A binder at this site on bacterial aspartate dehydrogenase faces a mixed surface. Hydrophobic side chains on the strands lie among glutamates, an aspartate and arginines, so covering the nonpolar parts means also accommodating charges that are costly to bury unpaired.

Target sequence: MKFVEKISQKFSKHEKQYDSNCEEPVIRCSICTGEQVAGFLNLSTGKFEEVMLIRTSQDLENFQSEYGITGTIKKIY

Starting antibody Fv: VH: QVQLQQSGPELVKPGASVKMSCKASGYTITSYYIGWVKQRTGQGLEWIGEIDPFFDQPYYNEKFKDKATLTADKSSNTAYMQLSSLTSEDSAVYFCARRRRSGPQDFDYWGQGTTVTVSS VL: DIELTQSPASLSASVGETVTITCRASGNINGLLAWYQQKQGKSPQLLVYKASNLADGVPSRFSGSGSGTQYSLKINSLQPEDFGSYYCQHSLPLDSLTFGGGTKLEIK

Computed backbone of the complex, before any changes:
């Protein structure tokens, strides 16, 4: 049934993982362009892994649901 | 090698709807946005909108939000655009093109185009 | 809403010449500008992204430059395969994507 299949896909995407010991979810913001990119900041190297553009509140919700992120996501510049 | 293969030409009557496809190969469509671009004969390019196929989440140019409907099917690696209430102004070539879900919005691969002809 | 104005609208040149096409934005786009080439009857192809980076496989006779609101595409030593139309495009995240009106480059 499509309902069960949808739930499985959603849980798989919702259960997509990041290592919170090594990475922090952040929104990288450009003051100059207004561009916001959601992704993960490596806590030891400072490198930023880009995931997706954030253009609407729905985009932020999608990013959070994809990785199971429940807390506040800080913005970096 | 990355390819975007678009469906064949459409000859349609005014007032009808048409749905065209853009099938990706050489990559999984959920990794990129798929954009749609209109070009009337002898004219420039117009961005219609784009879709995030991972979430089936469309983004529209305000000019086209009542004309175009963008969807995607992850299982067939295919994006779709439906145009409604066709008029002669909708006669054009329609391209799909991909771009990164993050970073600069530059379209690195394009489909071959689907020609829509709305006969009066 | 950022508008892009390309100039010239058309340009005639001979093989071997160097040409420059310009794109002016109605507001600061901070280098978020791409250039595309479209040959007659074909799909557009990416030439330059982020104002000055050549896309893979693009000959070095193409170069992009500019910042703020003013951008240029320069084609050194034109080849027969360079004739066609050229479009600029900005990608500011808060606006709809916008293409410039195009520049037709014709053989003289």
């Amino acid at each position: 049934m499509k309902f069960v299949e949808k739930i499985s896909q959603k849980f798989s995407k919702h259960e997509k993982q990041y290592d919170s010991n090594c990475e922090e979810p952040v929104i990288r913001c450009s003051i100059c362009t207004g561009e916001q990119v959601a992704g993960f900041l490596n806590l030891s190297t400072g490198k930023f892994e880009e995931v997706m553009l954030i253009r609407t509140s729905q985009d932020l919700e999608n990013f959070q649901s994809e990785y199971g992120i429940t807390g506040t996501i800080k913005k970096i510049y | 090698q990355v390819q975007l293969q678009q469906s064949g030409p459409e000859l349609v009557k005014p007032g009808a709807s048409v749905k065209m496809s853009c099938k990706a190969s050489g990559y999984t469509i959920t990794s990129y946005y798929i954009g749609w671009v209109k070009q009337r004969t002898g004219q420039g390019l117009e961005w219609i909108g784009e879709i995030d196929p991972f979430f089936d989440q469309p983004y529209y140019n305000e000019k086209f939000k009542d004309k175009a409907t963008l969807t995607a099917d992850k299982s067939s690696n295919t994006a779709y655009m439906q145009l409604s209430s066709l008029t002669s102004e909708d006669s054009a070539v329609y391209f799909c093109a991909r771009r990164r879900r993050s970073g600069p919005q530059d379209f690195d691969y394009w489909g071959q185009g689907t020609t829509v002809t709305v006969s009066s | 809403d950022i508008e892009l104005t390309q100039s010239p609208a058309s340009l005639s040149a001979s093989v071997g010449e160097t040409v420059t096409i310009t794109c002016r934005a109605s507001g600061n786009i901070n280098g978020l500008l791409a250039w595309y080439q479209q040959k007659q009857g074909k799909s557009p192809q990416l030439l330059v992204y982020k104002a000055s980076n050549l896309a893979d496989g693009v000959p070095s006779r193409f170069s992009g430059s500019g910042s703020g609101t003013q951008y240029s595409l320069k084609i050194n030593s034109l080849q027969p395969e360079d004739f066609g139309s050229y479009y600029c495009q900005h990608s500011l995240p808060l606006d709809s994507l916008t293409f410039g009106g195009g520049t037709k480059l014709e053989i003289k």

HC and LC denote the binder's heavy and light chains, and numbering is sequential along each chain. All structures and changes in binding here come from prediction, not measurement. Each trial modifies the reference, the best design so far, and its substitutions carry forward only if it ranks higher.

In trial 1, HC Phe55Gly in CDR-H2 is predicted to bind worse than the starting design. It removes an aromatic ring and loosens the backbone, but neither design can be placed reliably on the target, so contacts offer no explanation.

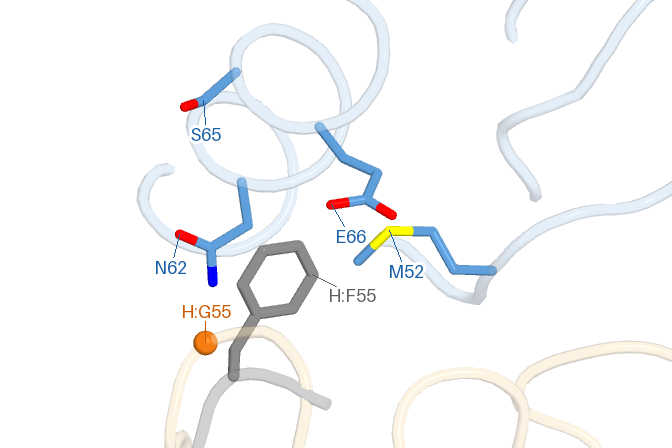
HC Phe55Gly, with the old residue in gray, the new in orange, and target Met52, Asn62, Ser65 and Glu66 in blue. In every panel, a dashed line is a polar contact in that particular model; the discussion ignores those that don't recur across predictions.

Trial 2, HC Phe55Asn + HC Ser102Lys, ranks lower. An amide replaces the ring and CDR-H3 gains a positive charge. The binding geometry remains uncertain, and the two effects cannot be separated.

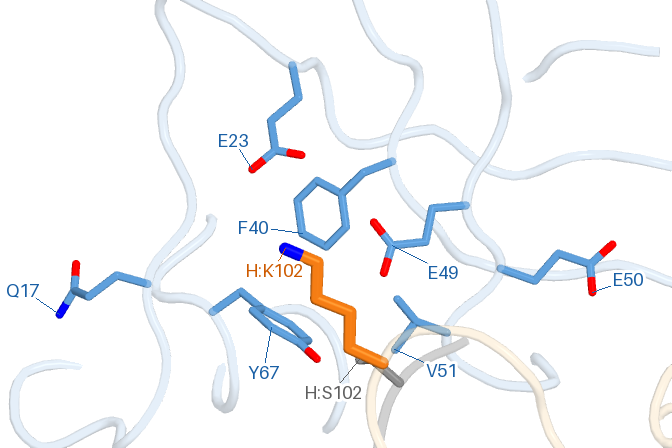
HC Ser102Lys near target Glu23, Glu49 and Glu50, with the old binder overlaid on the new pose.

With LC Asn30Tyr in trial 3, computed binding goes up. The complex now has a well-defined arrangement, in which this CDR-L1 tyrosine rests against target Cys32 and Thr33 and hydrogen-bonds to the Cys32 backbone. A ring with a polar tip plausibly anchors the binder on this loop. The variant becomes the reference.

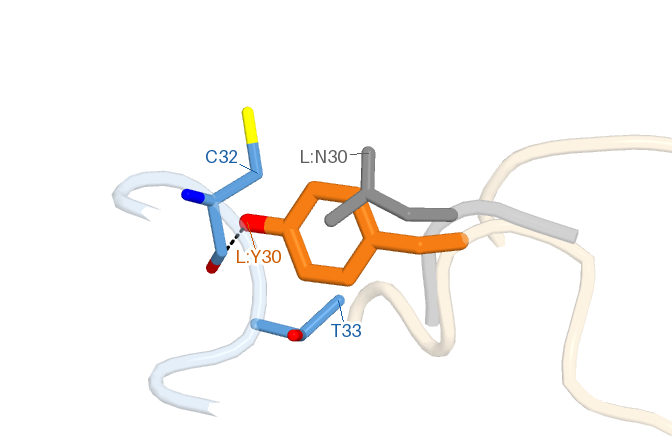
LC Asn30Tyr beside target Cys32 and Thr33.

Trial 4, HC Phe55Tyr + LC Pro93Arg, is a far poorer predicted binder. In the reference, HC Phe55 lies against target Met52, Asn62 and Glu66, while LC Pro93 in CDR-L3 meets target Glu35. Both replacements are larger and more polar, and the variant has no dependable placement to show which does harm.

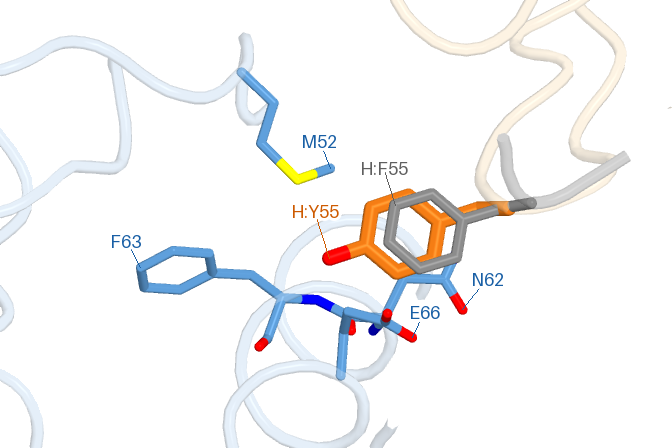
HC Phe55Tyr overlaid on the reference pose, with target Met52, Asn62, Phe63 and Glu66.

Computed binding goes down sharply in trial 5, HC Tyr59Phe + HC Ser102Arg. HC Tyr59 in CDR-H2 contacts target Arg55 and hydrogen-bonds to target Asp59, while HC Ser102 contacts target Met52 and hydrogen-bonds to target Glu50. The variant's contacts are uncertain, but the missing tyrosine hydroxyl or the bulk of arginine could be responsible.

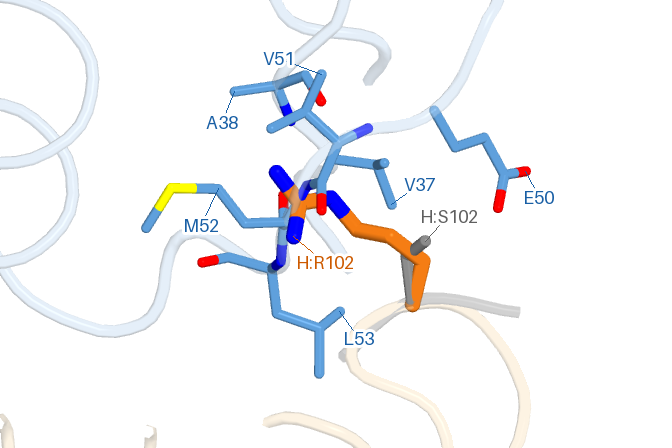
HC Ser102Arg overlaid on the reference pose, near target Val37, Glu50 and Met52.

In trial 6, HC Tyr33Asp in CDR-H1 ranks far lower. The tyrosine only grazes target Leu53 and Arg55, and the variant cannot be positioned reliably, so contacts do not explain so large a loss. The ring may support neighbouring binder loops.

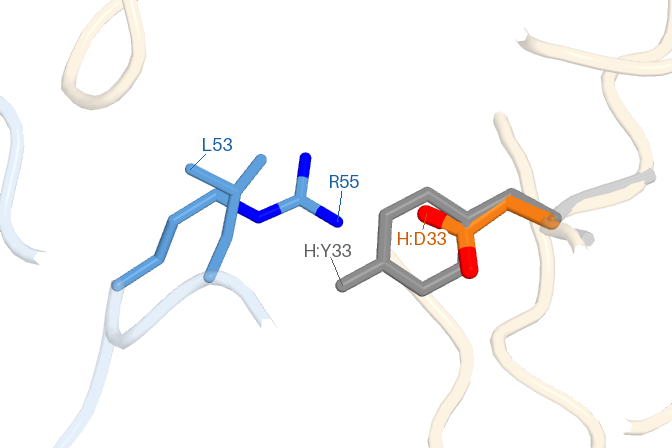
HC Tyr33Asp overlaid on the reference pose, beside target Leu53 and Arg55.

Trial 7, HC Phe55Tyr alone, is predicted to bind more weakly. Its geometry is unresolved, but the space between target Met52 and the helix bearing Asn62 and Glu66 seems to tolerate an added hydroxyl poorly. The larger drop in trial 4 suggests that LC Pro93Arg adds its own cost there.

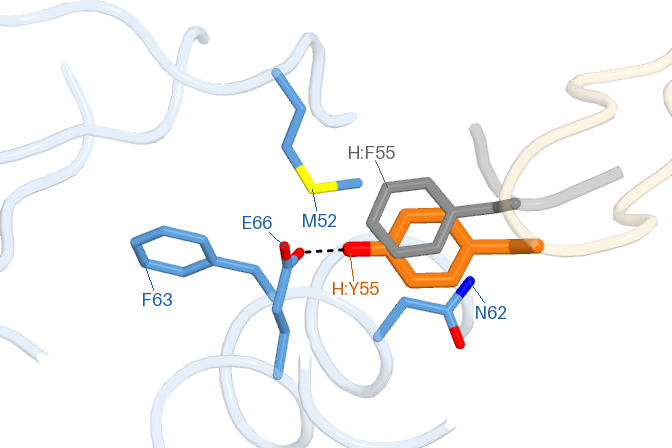
HC Phe55Tyr among target Met52, Asn62, Phe63 and Glu66.

HC Gln57Val + LC Leu94Met leaves computed binding essentially unchanged in trial 8. Either residue at HC 57, in CDR-H2, merely brushes target Asp59 and Asn62. LC 94, in CDR-L3, trades packing against target Gly34 for a glancing contact with target Arg55, which HC Tyr33 now also packs against. These small shifts may cancel, and the reference stays.

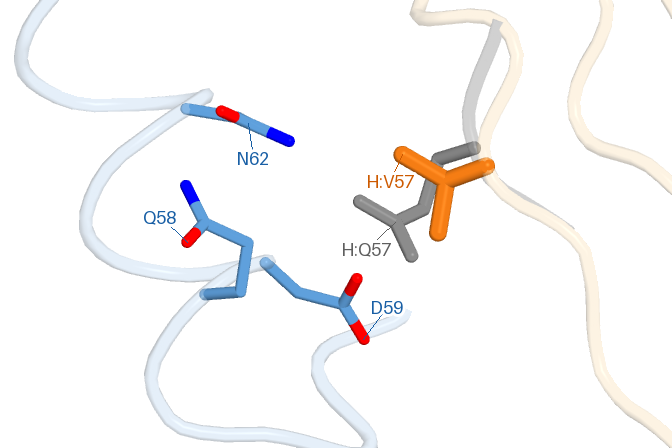
HC Gln57Val near target Gln58, Asp59 and Asn62.

Trial 9, HC Phe55Ile, is predicted to bind much worse. No trustworthy arrangement emerges. Since isoleucine is also hydrophobic, the contact with target Met52, Asn62 and Glu66 probably depends on the flat shape and reach of phenylalanine.

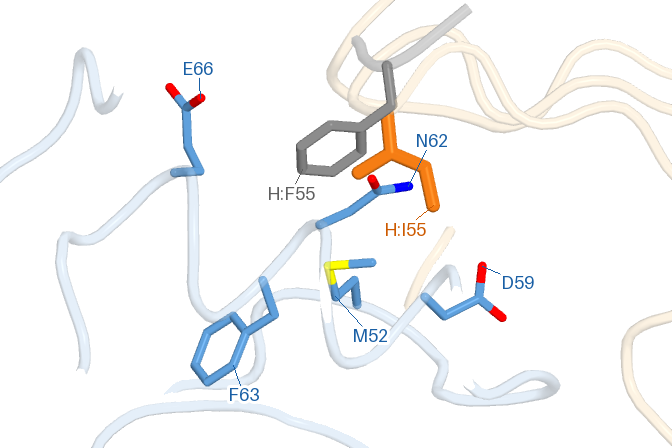
HC Phe55Ile overlaid on the reference pose, with target Met52, Asn62 and Glu66.

In trial 10, HC Ser102Pro + LC Ser91Leu ranks higher and becomes the reference. Proline gives up the hydrogen bond to target Glu50 but extends packing from Glu50 and Met52 to Val37, Val51 and Leu53. HC Tyr33 settles against target Leu53, while HC Phe54 leaves target Lys16 and HC Arg101 loses hydrogen bonds to the backbone of target Val51 and Leu53. Broader nonpolar contact may outweigh these losses. LC 91 in CDR-L3 makes no lasting target contact before or after, though it could help indirectly.

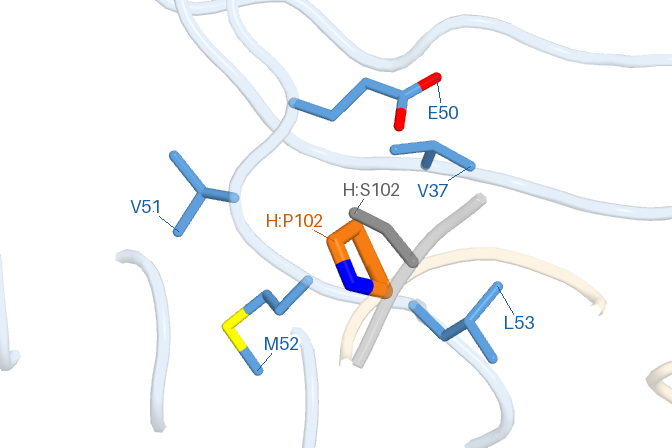
HC Ser102Pro with target Val37, Glu50, Val51, Met52 and Leu53.

Trial 11, HC Phe54Tyr + LC Pro93Val, is predicted to bind more tightly. The CDR-H2 ring stays against target Glu66 and gains a hydrogen bond to it, as suits a hydroxyl beside a carboxylate. Valine keeps the contact with target Glu35 and also reaches the hydrophobic Leu53. Either could account for the gain, and both carry forward.

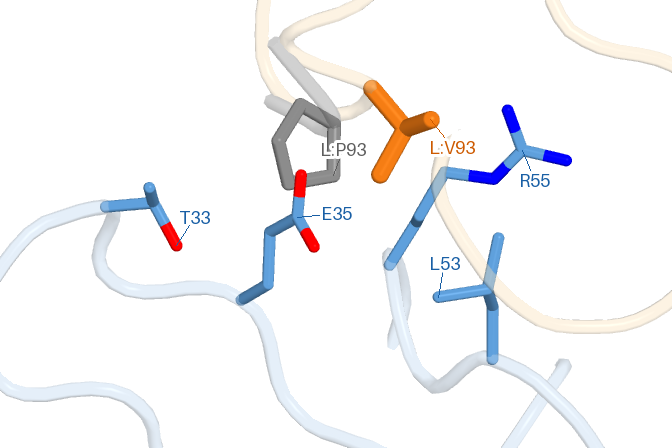
LC Pro93Val with target Thr33, Glu35, Leu53 and Arg55.

HC Tyr54Arg + HC Pro104Gly gives a better predicted binder in trial 12, and a new reference. HC 54 moves from target Glu66 to target Val51, packing there and hydrogen-bonding to its backbone. Glycine in CDR-H3 drops a faint contact with target Glu35. HC Tyr33 gains a hydrogen bond to the target Leu53 backbone, and HC Arg101 meets target Glu50, though near the like charge of target Arg28. Meanwhile, LC Tyr30 loses its hydrogen bond, LC Val93 leaves target Leu53 and HC Gln57 leaves target Gln58. With so much rearranged, no single cause stands out.

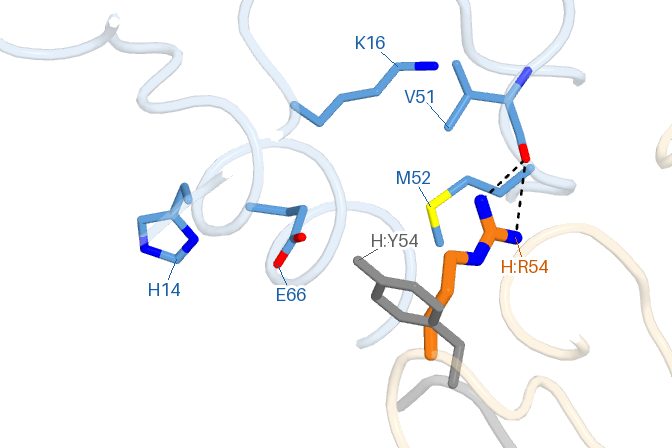
HC Tyr54Arg with target Lys16, Val51, Met52 and Glu66.

Trial 13, HC Phe55Ala + LC Tyr30Lys, ranks far lower. The binder adopts a different pose, where alanine has no stable contact. LC 30 leaves target Cys32 and Thr33 for a patch around Tyr18, Phe40 and Tyr67, forming salt bridges with target Glu23 and Glu49. These apparently cannot replace the arrangement held by the two rings.

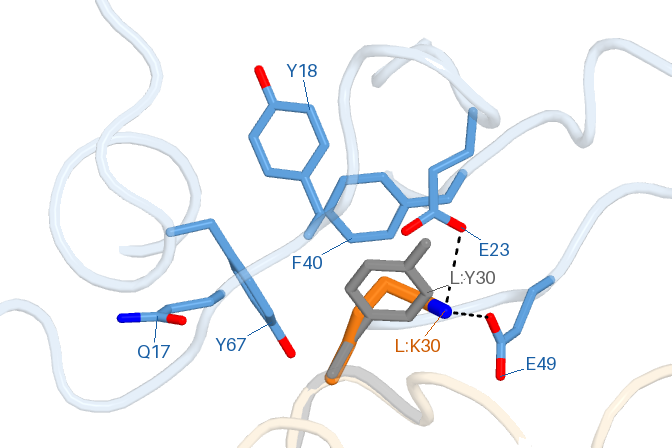
LC Tyr30Lys near target Tyr18, Glu23, Glu49 and Tyr67, with the old binder overlaid on the new pose.

In trial 14, HC Phe55Leu + HC Pro102Arg is predicted to bind far more weakly. It removes both the ring beside the target helix and the proline lying on target Glu50, Val51 and Met52. New contacts cannot be assigned, but both old residues touch Met52, so a poorer fit around it is plausible.

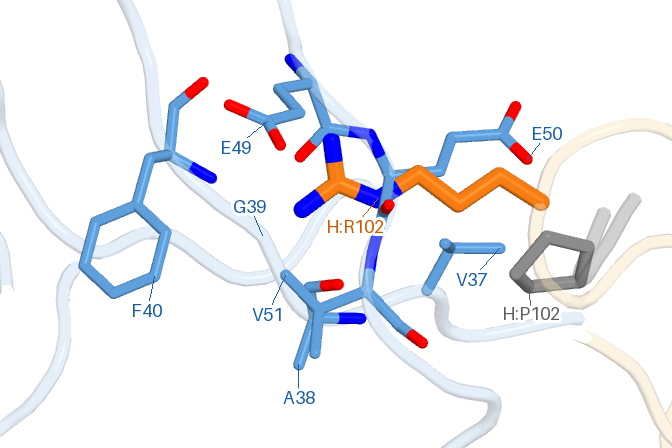
HC Pro102Arg overlaid on the reference pose, near target Val37, Glu49, Glu50 and Val51.

With HC Tyr33Phe in trial 15, computed binding goes down steeply. Only the hydroxyl is removed, yet the binder's placement becomes uncertain. The hydrogen bond to the target Leu53 backbone probably matters in this reference, although trial 6 favors tyrosine even before that bond appears.

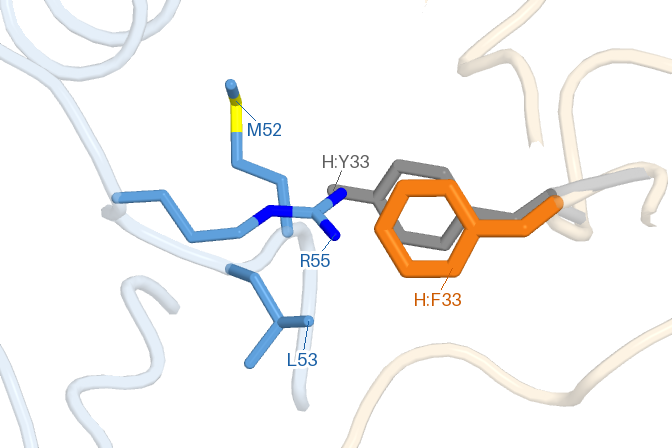
HC Tyr33Phe overlaid on the reference pose, with target Met52, Leu53 and Arg55.

Trial 16, HC Asp52Phe + HC Gln105Gly, is predicted to bind better, and both substitutions are kept. In CDR-H2, an aspartate that hardly reaches target Met52 becomes a ring packed against it, a good match for methionine. Glycine forfeits a hydrogen bond to target Glu35 but may let CDR-H3 adjust. LC Val93 regains target Leu53 and forms a backbone hydrogen bond to target Arg55, and LC Leu94 gains packing against target Gly34. HC Arg54 loses its hydrogen bond to target Val51, HC Pro102 its packing there, and HC Arg101 its packing against target Glu50. Neither substitution is tested alone.

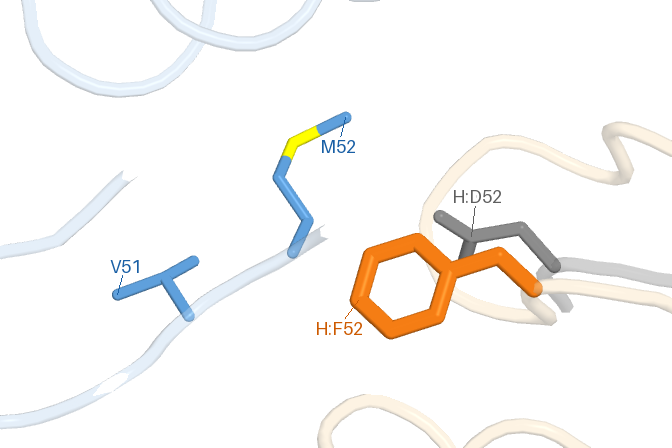
HC Asp52Phe beside target Val51 and Met52.

The trial 16 design is the best overall and is predicted to bind far better than the start. It carries HC Asp52Phe + Phe54Arg + Ser102Pro + Pro104Gly + Gln105Gly and LC Asn30Tyr + Ser91Leu + Pro93Val.

Final sequence: VH: QVQLQQSGPELVKPGASVKMSCKASGYTITSYYIGWVKQRTGQGLEWIGEIFPRFDQPYYNEKFKDKATLTADKSSNTAYMQLSSLTSEDSAVYFCARRRRPGGGDFDYWGQGTTVTVSS VL: DIELTQSPASLSASVGETVTITCRASGNIYGLLAWYQQKQGKSPQLLVYKASNLADGVPSRFSGSGSGTQYSLKINSLQPEDFGSYYCQHLLVLDSLTFGGGTKLEIK

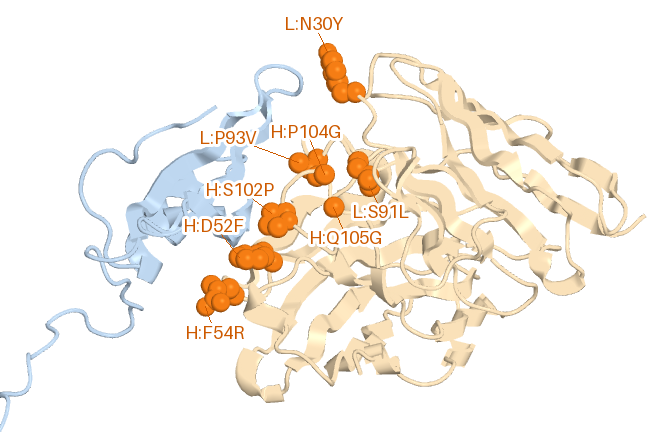
The final complex, with the target in pale blue, the binder in pale orange and side chains that differ from the start as orange spheres.

For this target, the predictions most clearly favor three aromatic residues, each supported by single substitutions: phenylalanine at HC 55 between target Met52 and the helix, tyrosine at HC 33 bonding to the target Leu53 backbone, and tyrosine at LC 30 on target Cys32 and Thr33. Paired substitutions further support nonpolar cover of target Met52 by HC Phe52 and HC Pro102, valine at LC 93 against target Glu35 and Leu53, and glycines at HC 104 and 105.

Around this core, the favored model gives target charges polar partners: HC Arg54 for Glu66, HC Arg101 for Glu50, HC Glu50 for Arg55 and HC Tyr59 for Asp59. The predictions argue against replacing HC Phe55 or HC Tyr33, even conservatively. They also disfavor long, positive side chains at HC 102, LC 93 and LC 30, despite the target's many acidic residues, though that evidence comes only from paired substitutions.